# Stepwise mutation of a minibinder against GrlR

The target is GrlR, a negative regulator of type III secretion, from Geothermobacter hydrogeniphilus.

Target sequence: MIEGLWTGEWDSTVLGQSGEGAGVFIFRDGRIYGGSARYYFFGEYHLAGEQVRATLLISHYSGPPSGLLGPVDEGQICLVGTLAGDEMVLKTGEQDEAFSLAARLVKRTGISR

Starting binder sequence: MSLKERLIRKYNLVPRREDGDIIYNRLRRFKDSEGRPASMRLTIRENERTGEERYRLDIEPID

Backbone model:
Amino acid sequence: MIEGLWTGEWDSTVLGQSGEGAGVFIFRDGRIYGGSARYYFFGEYHLAGEQVRATLLISHYSGPPSGLLGPVDEGQICLVGTLAGDEMVLKTGEQDEAFSLAARLVKRTGISR
Amino acid sequence: MSLKERLIRKYNLVPRREDGDIIYNRLRRFKDSEGRPASMRLTIRENERTGEERYRLDIEPID
């Protein structure tokens, strides 16, 4: 079940600048909401079997511009990956050096009604 | 060379004026790691009055 509260850690390269970070994300009802110390996130996901596809808007809101998006203030990206139990790996399919990201997520709590 | 100038040169961004800003962008097409078509658009918006720069990067699949 993909719905839940997840923590994630990532590595990124954006316009030649490398970064790493961690954040908290909620996956629910086809939507993603999340944040870290410097960025907030929202978007959508689609789950087909174990395959996850997501479109994520990422925006800088606090602190020095560094880490996830390098010099970029805001971006929209596509992520693909796999769900295995309480673990999920997501990454960009980008082959240009403009933007790449790889994230590993762990579900910490399910969301039930 | 400034970051703006390097990116304009590297990604062949095309300038235009809009509402007191200069917008540098260009849509680029590429294939992702699985060979599927995708697009990338880097946008640099510069306020002509203050010189403030903002950067946006959008990556989307093409279908």

All structures and effects described here come from a prediction model, and no binding has been measured.

1. Arg54→Tyr, on the binder's fourth strand, is predicted to improve binding. The arginine only grazes the target's Asp73, whereas the tyrosine rests against it and hydrogen-bonds to the target's Glu74. A flat ring with a donor hydroxyl appears to suit this acidic patch better than a flexible charged chain. The variant becomes the baseline.

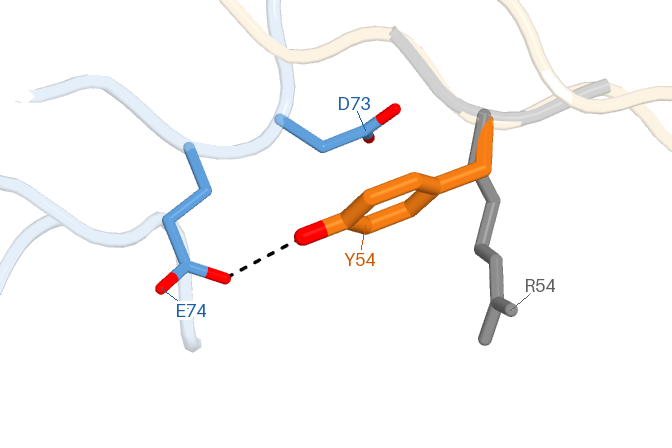
Arg54→Tyr beside the target's Asp73 and Glu74, with the old side chain in gray, the new one in orange and target residues in blue. Here and below, any dashes link polar atoms that lie close in one sampled model; a bond that most other predictions lack is treated as absent in the text.

2. Tyr55→Ser with Arg56→Ala, on the same strand, greatly reduces predicted binding, and the model cannot place the binder reliably. In the baseline, Tyr55 covers the target's Val72 and pairs its backbone with Asp73 and Glu74, while Arg56 forms a salt bridge to Glu74. Backbone pairing remains chemically possible with small residues, so it probably depends on side-chain support. The baseline is kept.

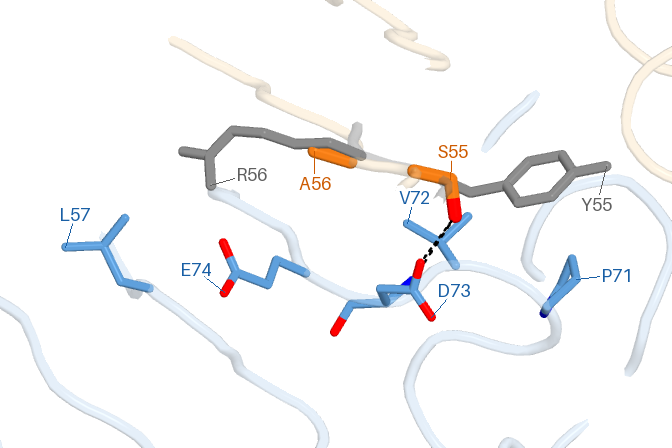
Tyr55→Ser and Arg56→Ala near the target's Pro71, Val72, Asp73 and Glu74.

3. Tyr11→Gln in the helix and Phe30→Lys on the second strand give a design that is inferior by the score. Tyr11 lies against the target's Leu15 and Ala98, where glutamine makes no lasting contact. Lys30 turns a glancing approach to the target's Asp96 into a salt bridge, and the binder's Glu34 and Tyr54 gain packing. These additions seem not to repay the lost hydrophobic cover, and neither mutation is retained.

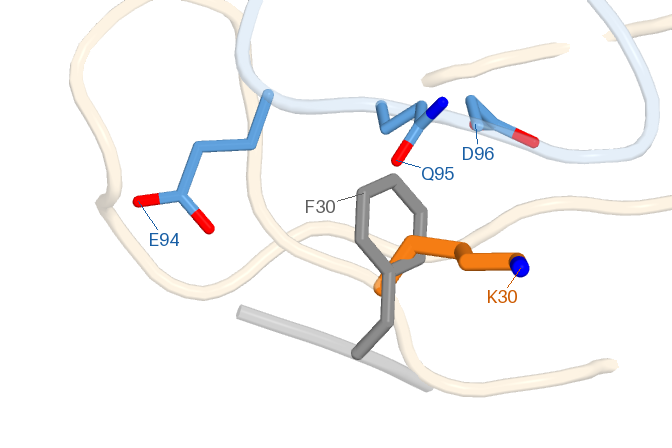
Phe30→Lys with the target's Glu94, Gln95 and Asp96.

4. Tyr11→Ile, Arg28→Phe, Ser33→Asn and Tyr54→His together are predicted to impair binding severely. No dependable complex emerges. The set replaces the tyrosine over the target's Leu15 and Ala98, the tyrosine bonded to its Glu74, and a loop serine fitted against its Gly93; Arg28 has no persistent partner in the baseline. With several contacts disturbed at once, the cause cannot be assigned, and the baseline stands.

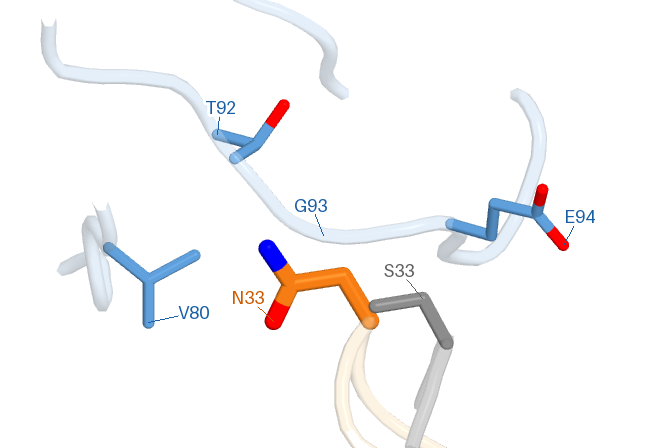
Ser33→Asn, overlaid on the baseline pose, near the target's Val80, Thr92, Gly93 and Glu94.

5. With Arg56→Tyr alone, predicted binding is reduced. The arginine both lies along the target's Glu74 and pairs with its charge, but the tyrosine merely brushes Val72 and Glu74. The binder's Tyr54 also loses its hydrogen bond to that glutamate. Position 56 thus appears to need the reach and positive charge of arginine, which is kept.

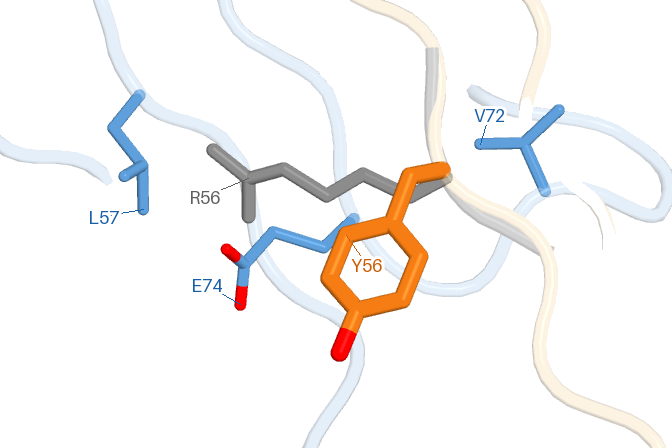
Arg56→Tyr with the target's Leu57, Val72 and Glu74.

6. Asp32→Asn on the second strand, combined with Leu57→His on the fourth, is far inferior by the score. The binder's position becomes uncertain. Asp32 scarcely reaches the target's Glu94, whereas Leu57 sits against its Val72 and Phe99 and pairs through the backbone with Glu74 and Gln76. A polar ring in this hydrophobic site is the likelier cause, and both mutations are discarded.

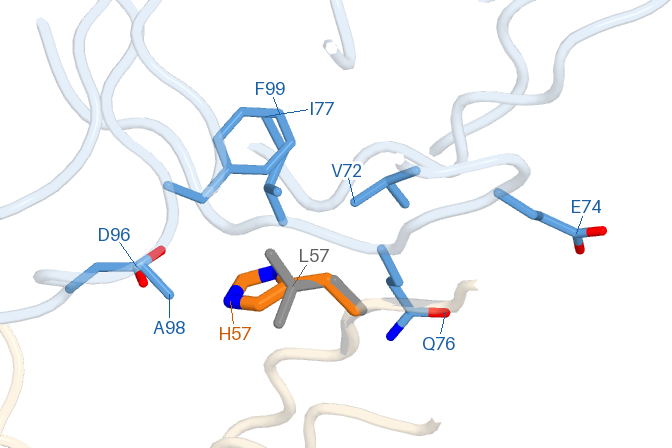
Leu57→His among the target's Val72, Glu74, Gln76, Ala98 and Phe99.

7. Arg28→Tyr, Asp32→Asn, Leu42→Arg and Tyr55→Phe sharply reduce predicted binding. Again no trustworthy arrangement is found. Leu42, on the third strand, meets the target's Leu15, and arginine would bring a charge to that nonpolar contact. Phenylalanine keeps the ring that covers the target's Val72, and the other positions contribute little contact. Arg42 is therefore the main suspect, though it is not tested alone. The baseline is unaltered.

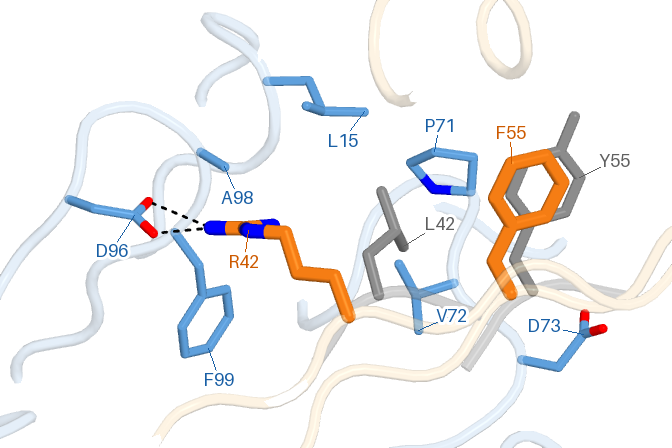
Tyr55→Phe and Leu42→Arg near the target's Leu15, Pro71, Val72 and Phe99.

8. Lys10→Asn, Leu42→Met and Ile59→Leu are predicted to impair binding greatly. The model gives no settled complex. Lys10 lacks a stable partner in the baseline, but Leu42 contacts the target's Leu15, and Ile59 contacts its Phe99 while pairing with the Gln76 backbone. Both replacements remain hydrophobic, so shape may matter here; isoleucine also favors a strand more than leucine does. None is adopted.

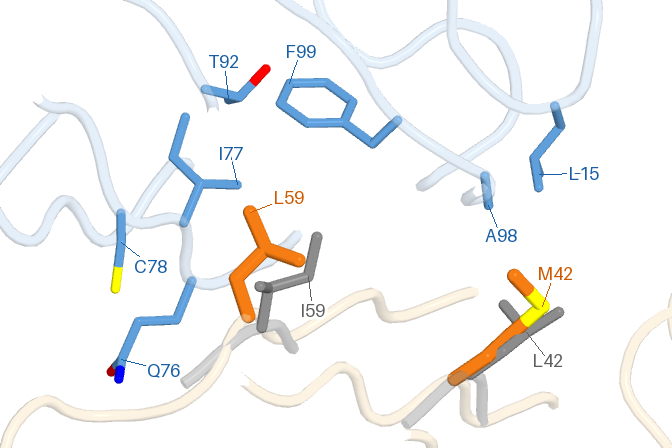
Ile59→Leu and Leu42→Met with the target's Leu15, Gln76, Ile77 and Phe99.

9. The combination Pro15→Arg, Arg41→Phe, Tyr54→Arg and Asp58→Leu is inferior by the score. Binder positions 15 and 41 stay off the interface, and position 58 still only skims the target's Gln76. Arg54 touches the target's Asp73 but lacks the hydrogen bond to Glu74, and the binder's Tyr11 loses contact with Ala98. The result agrees with the preference for tyrosine in step 1, and the baseline is retained.

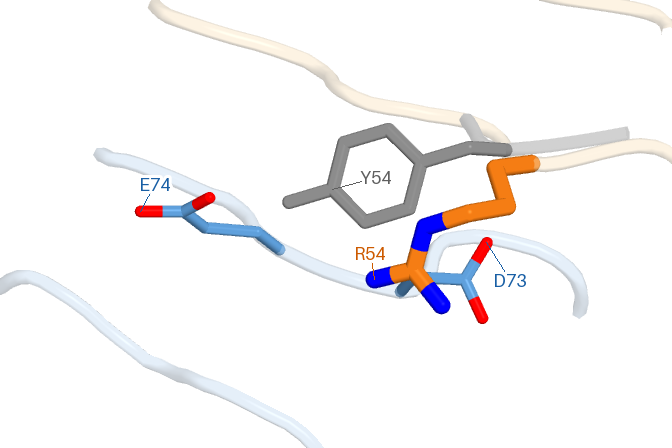
Tyr54→Arg beside the target's Asp73 and Glu74.

10. With Lys10→Val and Tyr11→Phe, both in the helix, predicted binding is greatly reduced. No reliable placement results. Phenylalanine could in principle cover the target's Leu15 and Ala98 as tyrosine does, and Lys10 has no regular partner, so the contacts do not explain the size of the loss. The missing hydroxyl or valine's poor helix propensity may contribute. Both original residues stay.

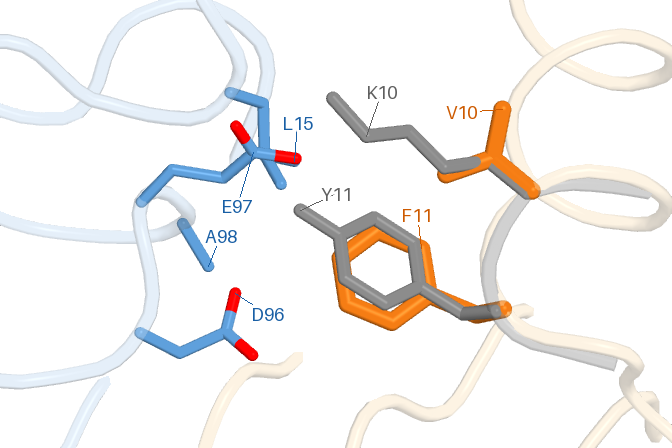
Tyr11→Phe and Lys10→Val, overlaid on the baseline pose, near the target's Leu15, Asp96, Glu97 and Ala98.

11. Phe30→His, Asp32→Tyr and Glu60→Gln yield a design that is superior by the score. His30 hydrogen-bonds to the target's Asp96, which phenylalanine hardly reaches. Tyr32 replaces a marginal approach to Glu94 with packing against the target's Cys78 and Val80, and the binder's Ser33 also meets Val80. Gln60 remains peripheral. The broader contact and the removal of negative charge near an acidic surface may both help, and all three mutations enter the baseline.

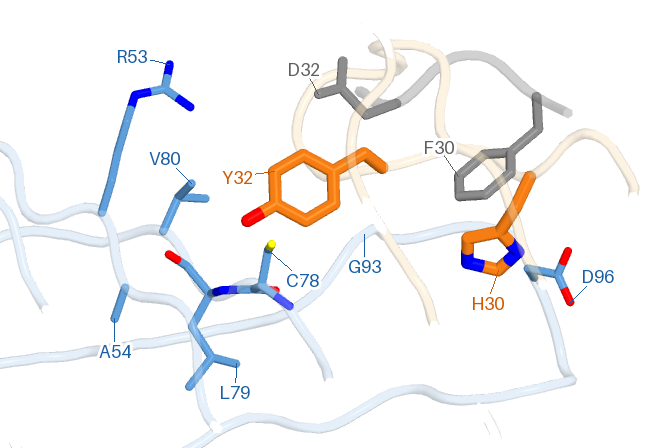
Asp32→Tyr and Phe30→His with the target's Cys78, Val80, Gly93 and Asp96.

12. His30→Phe with Asp58→Ile is predicted to improve binding further. Phe30 gives up the hydrogen bond to the target's Asp96 and leans on Glu94, so that bond is evidently dispensable. Ile58 makes firm contact with the target's Gln76, which aspartate only approaches, and its branched side chain may steady the pairing strand. The binder's Tyr32 extends to Gly93 and Glu94, while Ser33 leaves Val80. Both mutations are carried forward.

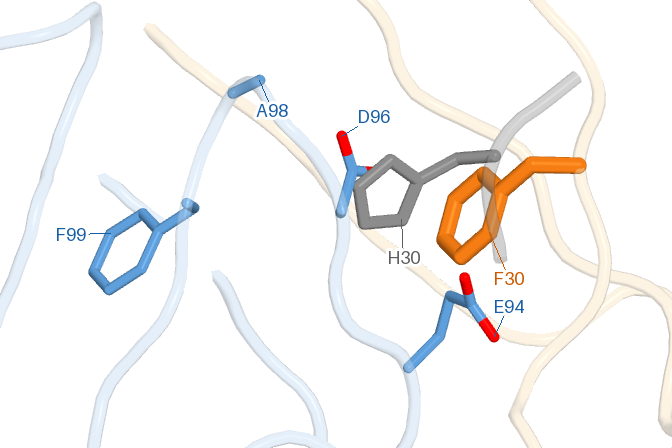
His30→Phe near the target's Glu94, Asp96, Ala98 and Phe99.

13. With Ala38→Met, Met40→Arg and Arg45→Phe on the third strand and Tyr55→Met on the fourth, predicted binding is improved. Met38 reaches the target's Cys78, which alanine cannot. Arg40 preserves the contact with Ala98 and adds a salt bridge to Glu97. Met55 retains the backbone pairing and covers Pro71 as well as Val72, while Phe45 stays off the interface. The binder's Tyr32 gains a hydrogen bond to the Cys78 backbone and contact with Thr92, and Tyr54 settles against Glu74. The credit cannot be divided, and the whole set becomes the baseline.

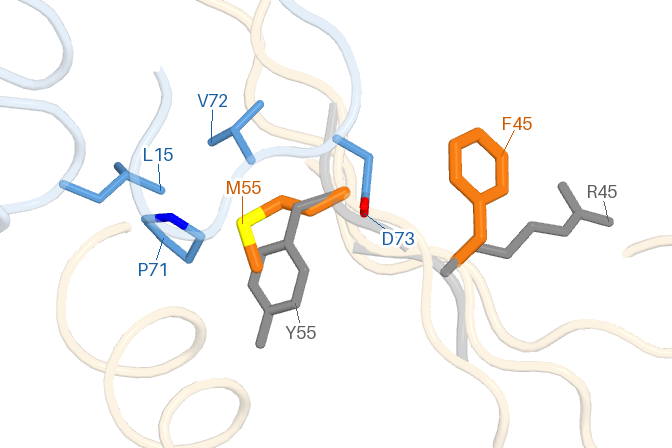
Tyr55→Met and Arg45→Phe, shown with the target's Leu15, Pro71, Val72 and Asp73.

14. Arg56→Leu with Leu57→Phe is far inferior by the score. Leu56 still lies against the target's Glu74 but cannot form the salt bridge. Phe57 keeps the backbone pairing and the leucine's target neighbors, now Leu15, Val72, Ala98 and Phe99. The lost charge pair is the visible difference, consistent with step 5, although the larger ring may also crowd the site. Neither mutation is kept.

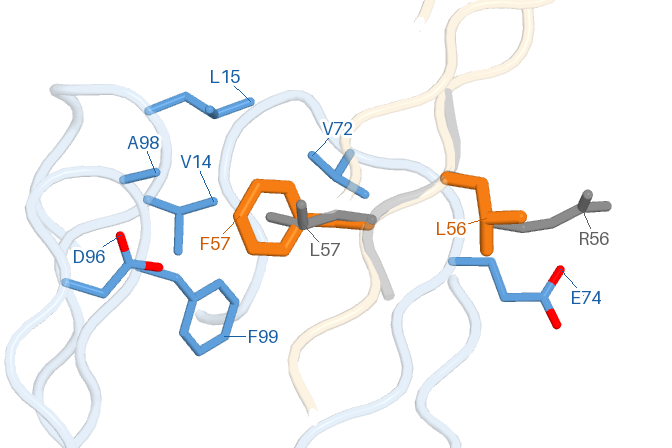
Leu57→Phe and Arg56→Leu with the target's Leu15, Val72, Glu74, Ala98 and Phe99.

15. Arg6→Lys, Tyr32→Asp, Met55→Tyr and Gln60→Glu leave predicted binding essentially unchanged. Asp32 forfeits the tyrosine's hold on the target's Cys78, Thr92 and Gly93, and Tyr55 loses Pro71 while keeping Val72 and the backbone bonds. In exchange, Glu60 hydrogen-bonds to the target's Gln76, and the binder's Glu34 forms a salt bridge with Arg53. Position 6 makes no lasting contact. Gains and losses may cancel, and the baseline remains.

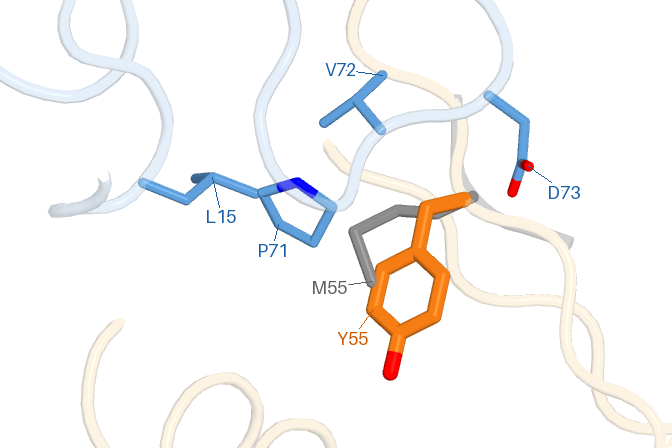
Met55→Tyr near the target's Leu15, Pro71, Val72 and Asp73.

16. Leu42→Met, Glu53→Ser, Met55→Tyr and Ile58→Pro are predicted to impair binding severely. The complex is no longer modelled with confidence. Proline removes the isoleucine that meets the target's Gln76 and probably distorts the strand between the binder's Leu57 and Ile59, both of which pair with the target. Met42 alters the contact with the target's Leu15, as in step 8. Glu53 is peripheral and Tyr55 has been tolerated, making those changes less suspect. The set is rejected.

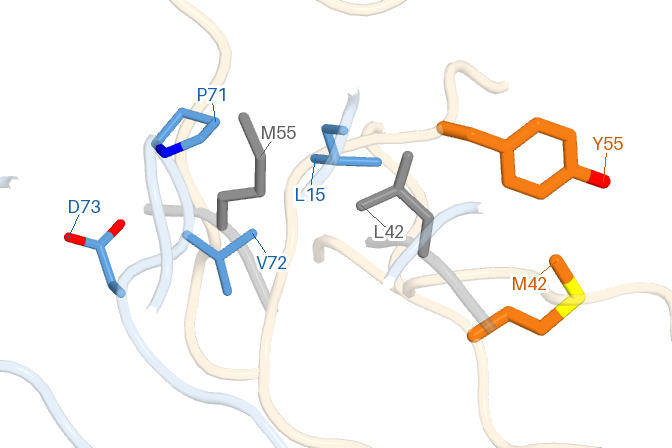
Met55→Tyr and Leu42→Met, overlaid on the baseline pose, with the target's Leu15, Pro71, Val72 and Asp73.

17. With Lys4→Arg, Lys31→Arg and Glu48→Met, predicted binding is greatly reduced. These positions, in the helix, the second strand and a loop, have no sustained target contact before or after. Nevertheless the binder shifts, and its Leu57 loses touch with the target's Leu15. The local contacts offer no explanation, so the effect is presumably indirect. The baseline is kept.

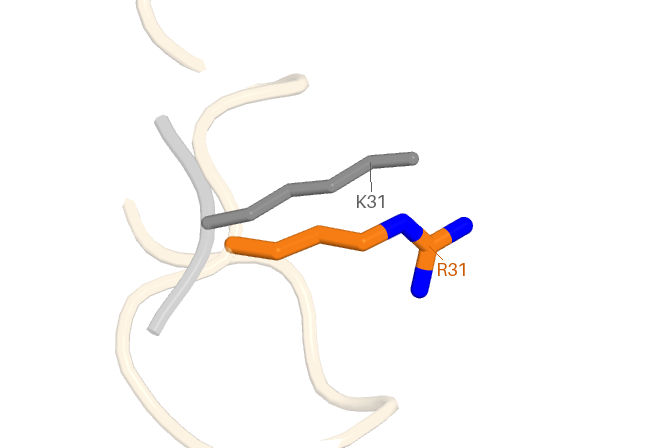
Lys31→Arg, with the baseline binder overlaid on the new pose and no target residue near enough to draw.

18. Lys31→Arg on its own is about equivalent by the score. The arginine preserves the charge and adds only a faint contact with the target's Glu94. This suggests that the loss in step 17 comes from Lys4→Arg, Glu48→Met or the combination of changes. Lys31 stays in the baseline.

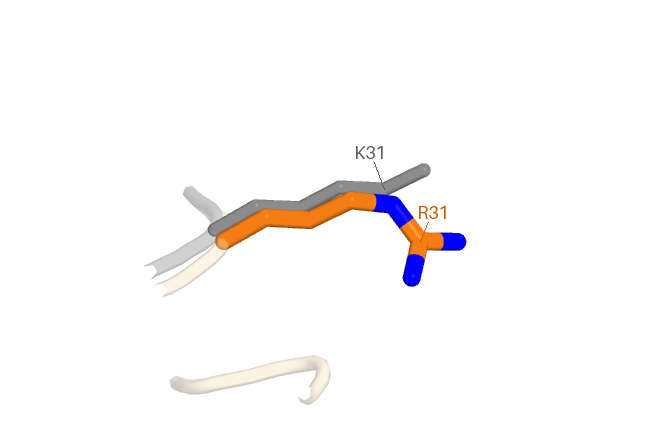
Lys31→Arg, with no target residue close enough to be shown.

19. With Tyr32→Asn, predicted binding is practically unchanged. Asparagine loses the hydrogen bond to the target's Cys78 backbone and the packing around Cys78, Thr92 and Gly93, only grazing Gly93 and Gln95. As in step 15, the binder's Glu34 forms a salt bridge with the target's Arg53, which may compensate. The tyrosine is retained but appears replaceable, and the tolerance of asparagine strengthens the suspicion of Leu57→His in step 6.

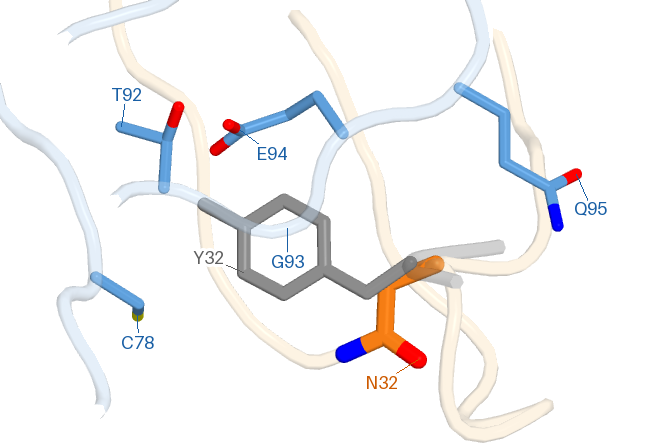
Tyr32→Asn with the target's Cys78, Thr92, Gly93, Glu94 and Gln95.

The best design overall is the baseline established in step 13. It is far superior to the starting binder by the score, and its interface is predicted with confidence. It carries Asp32→Tyr, Ala38→Met, Met40→Arg, Arg45→Phe, Arg54→Tyr, Tyr55→Met, Asp58→Ile and Glu60→Gln.

Final binder sequence: MSLKERLIRKYNLVPRREDGDIIYNRLRRFKYSEGRPMSRRLTIFENERTGEEYMRLIIQPID

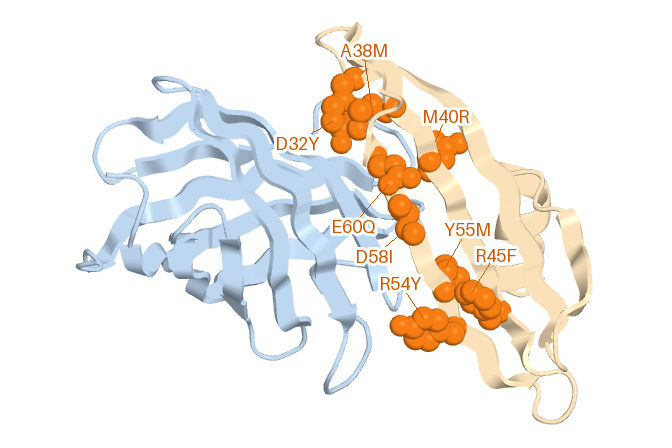
The final complex, with the target in pale blue, the binder in pale orange and side chains that differ from the start as orange spheres.

For this target, the predictions favor a binder strand that pairs through positions 55, 57 and 59 with the target's backbone at Asp73, Glu74 and Gln76. Its side chains should supply hydrophobic cover: methionine or tyrosine at 55 over the target's Val72, leucine at 57 among Leu15, Val72, Ala98 and Phe99, and isoleucine at 59 against Phe99. The binder's Leu7, Tyr11 and Leu42 complete the cover of the target's Leu15. Every variant altering position 11, 42, 57 or 59 fares worse, though always alongside other mutations.

On the strand's other face, the predictions favor tyrosine at 54 and arginine at 56, both directed at the target's Glu74; these are the preferences supported by single mutations. Ile58 against the target's Gln76, Met38 against Cys78 and Arg40 against Glu97 belong to combinations that improve predicted binding, while positions 31 and 32 allow some variation. The predictions disfavor removing the positive charge at 56, placing polar or charged residues in the hydrophobic patch, and introducing proline into the pairing strand. Even conservative mutations, and those away from the interface, cannot be assumed harmless.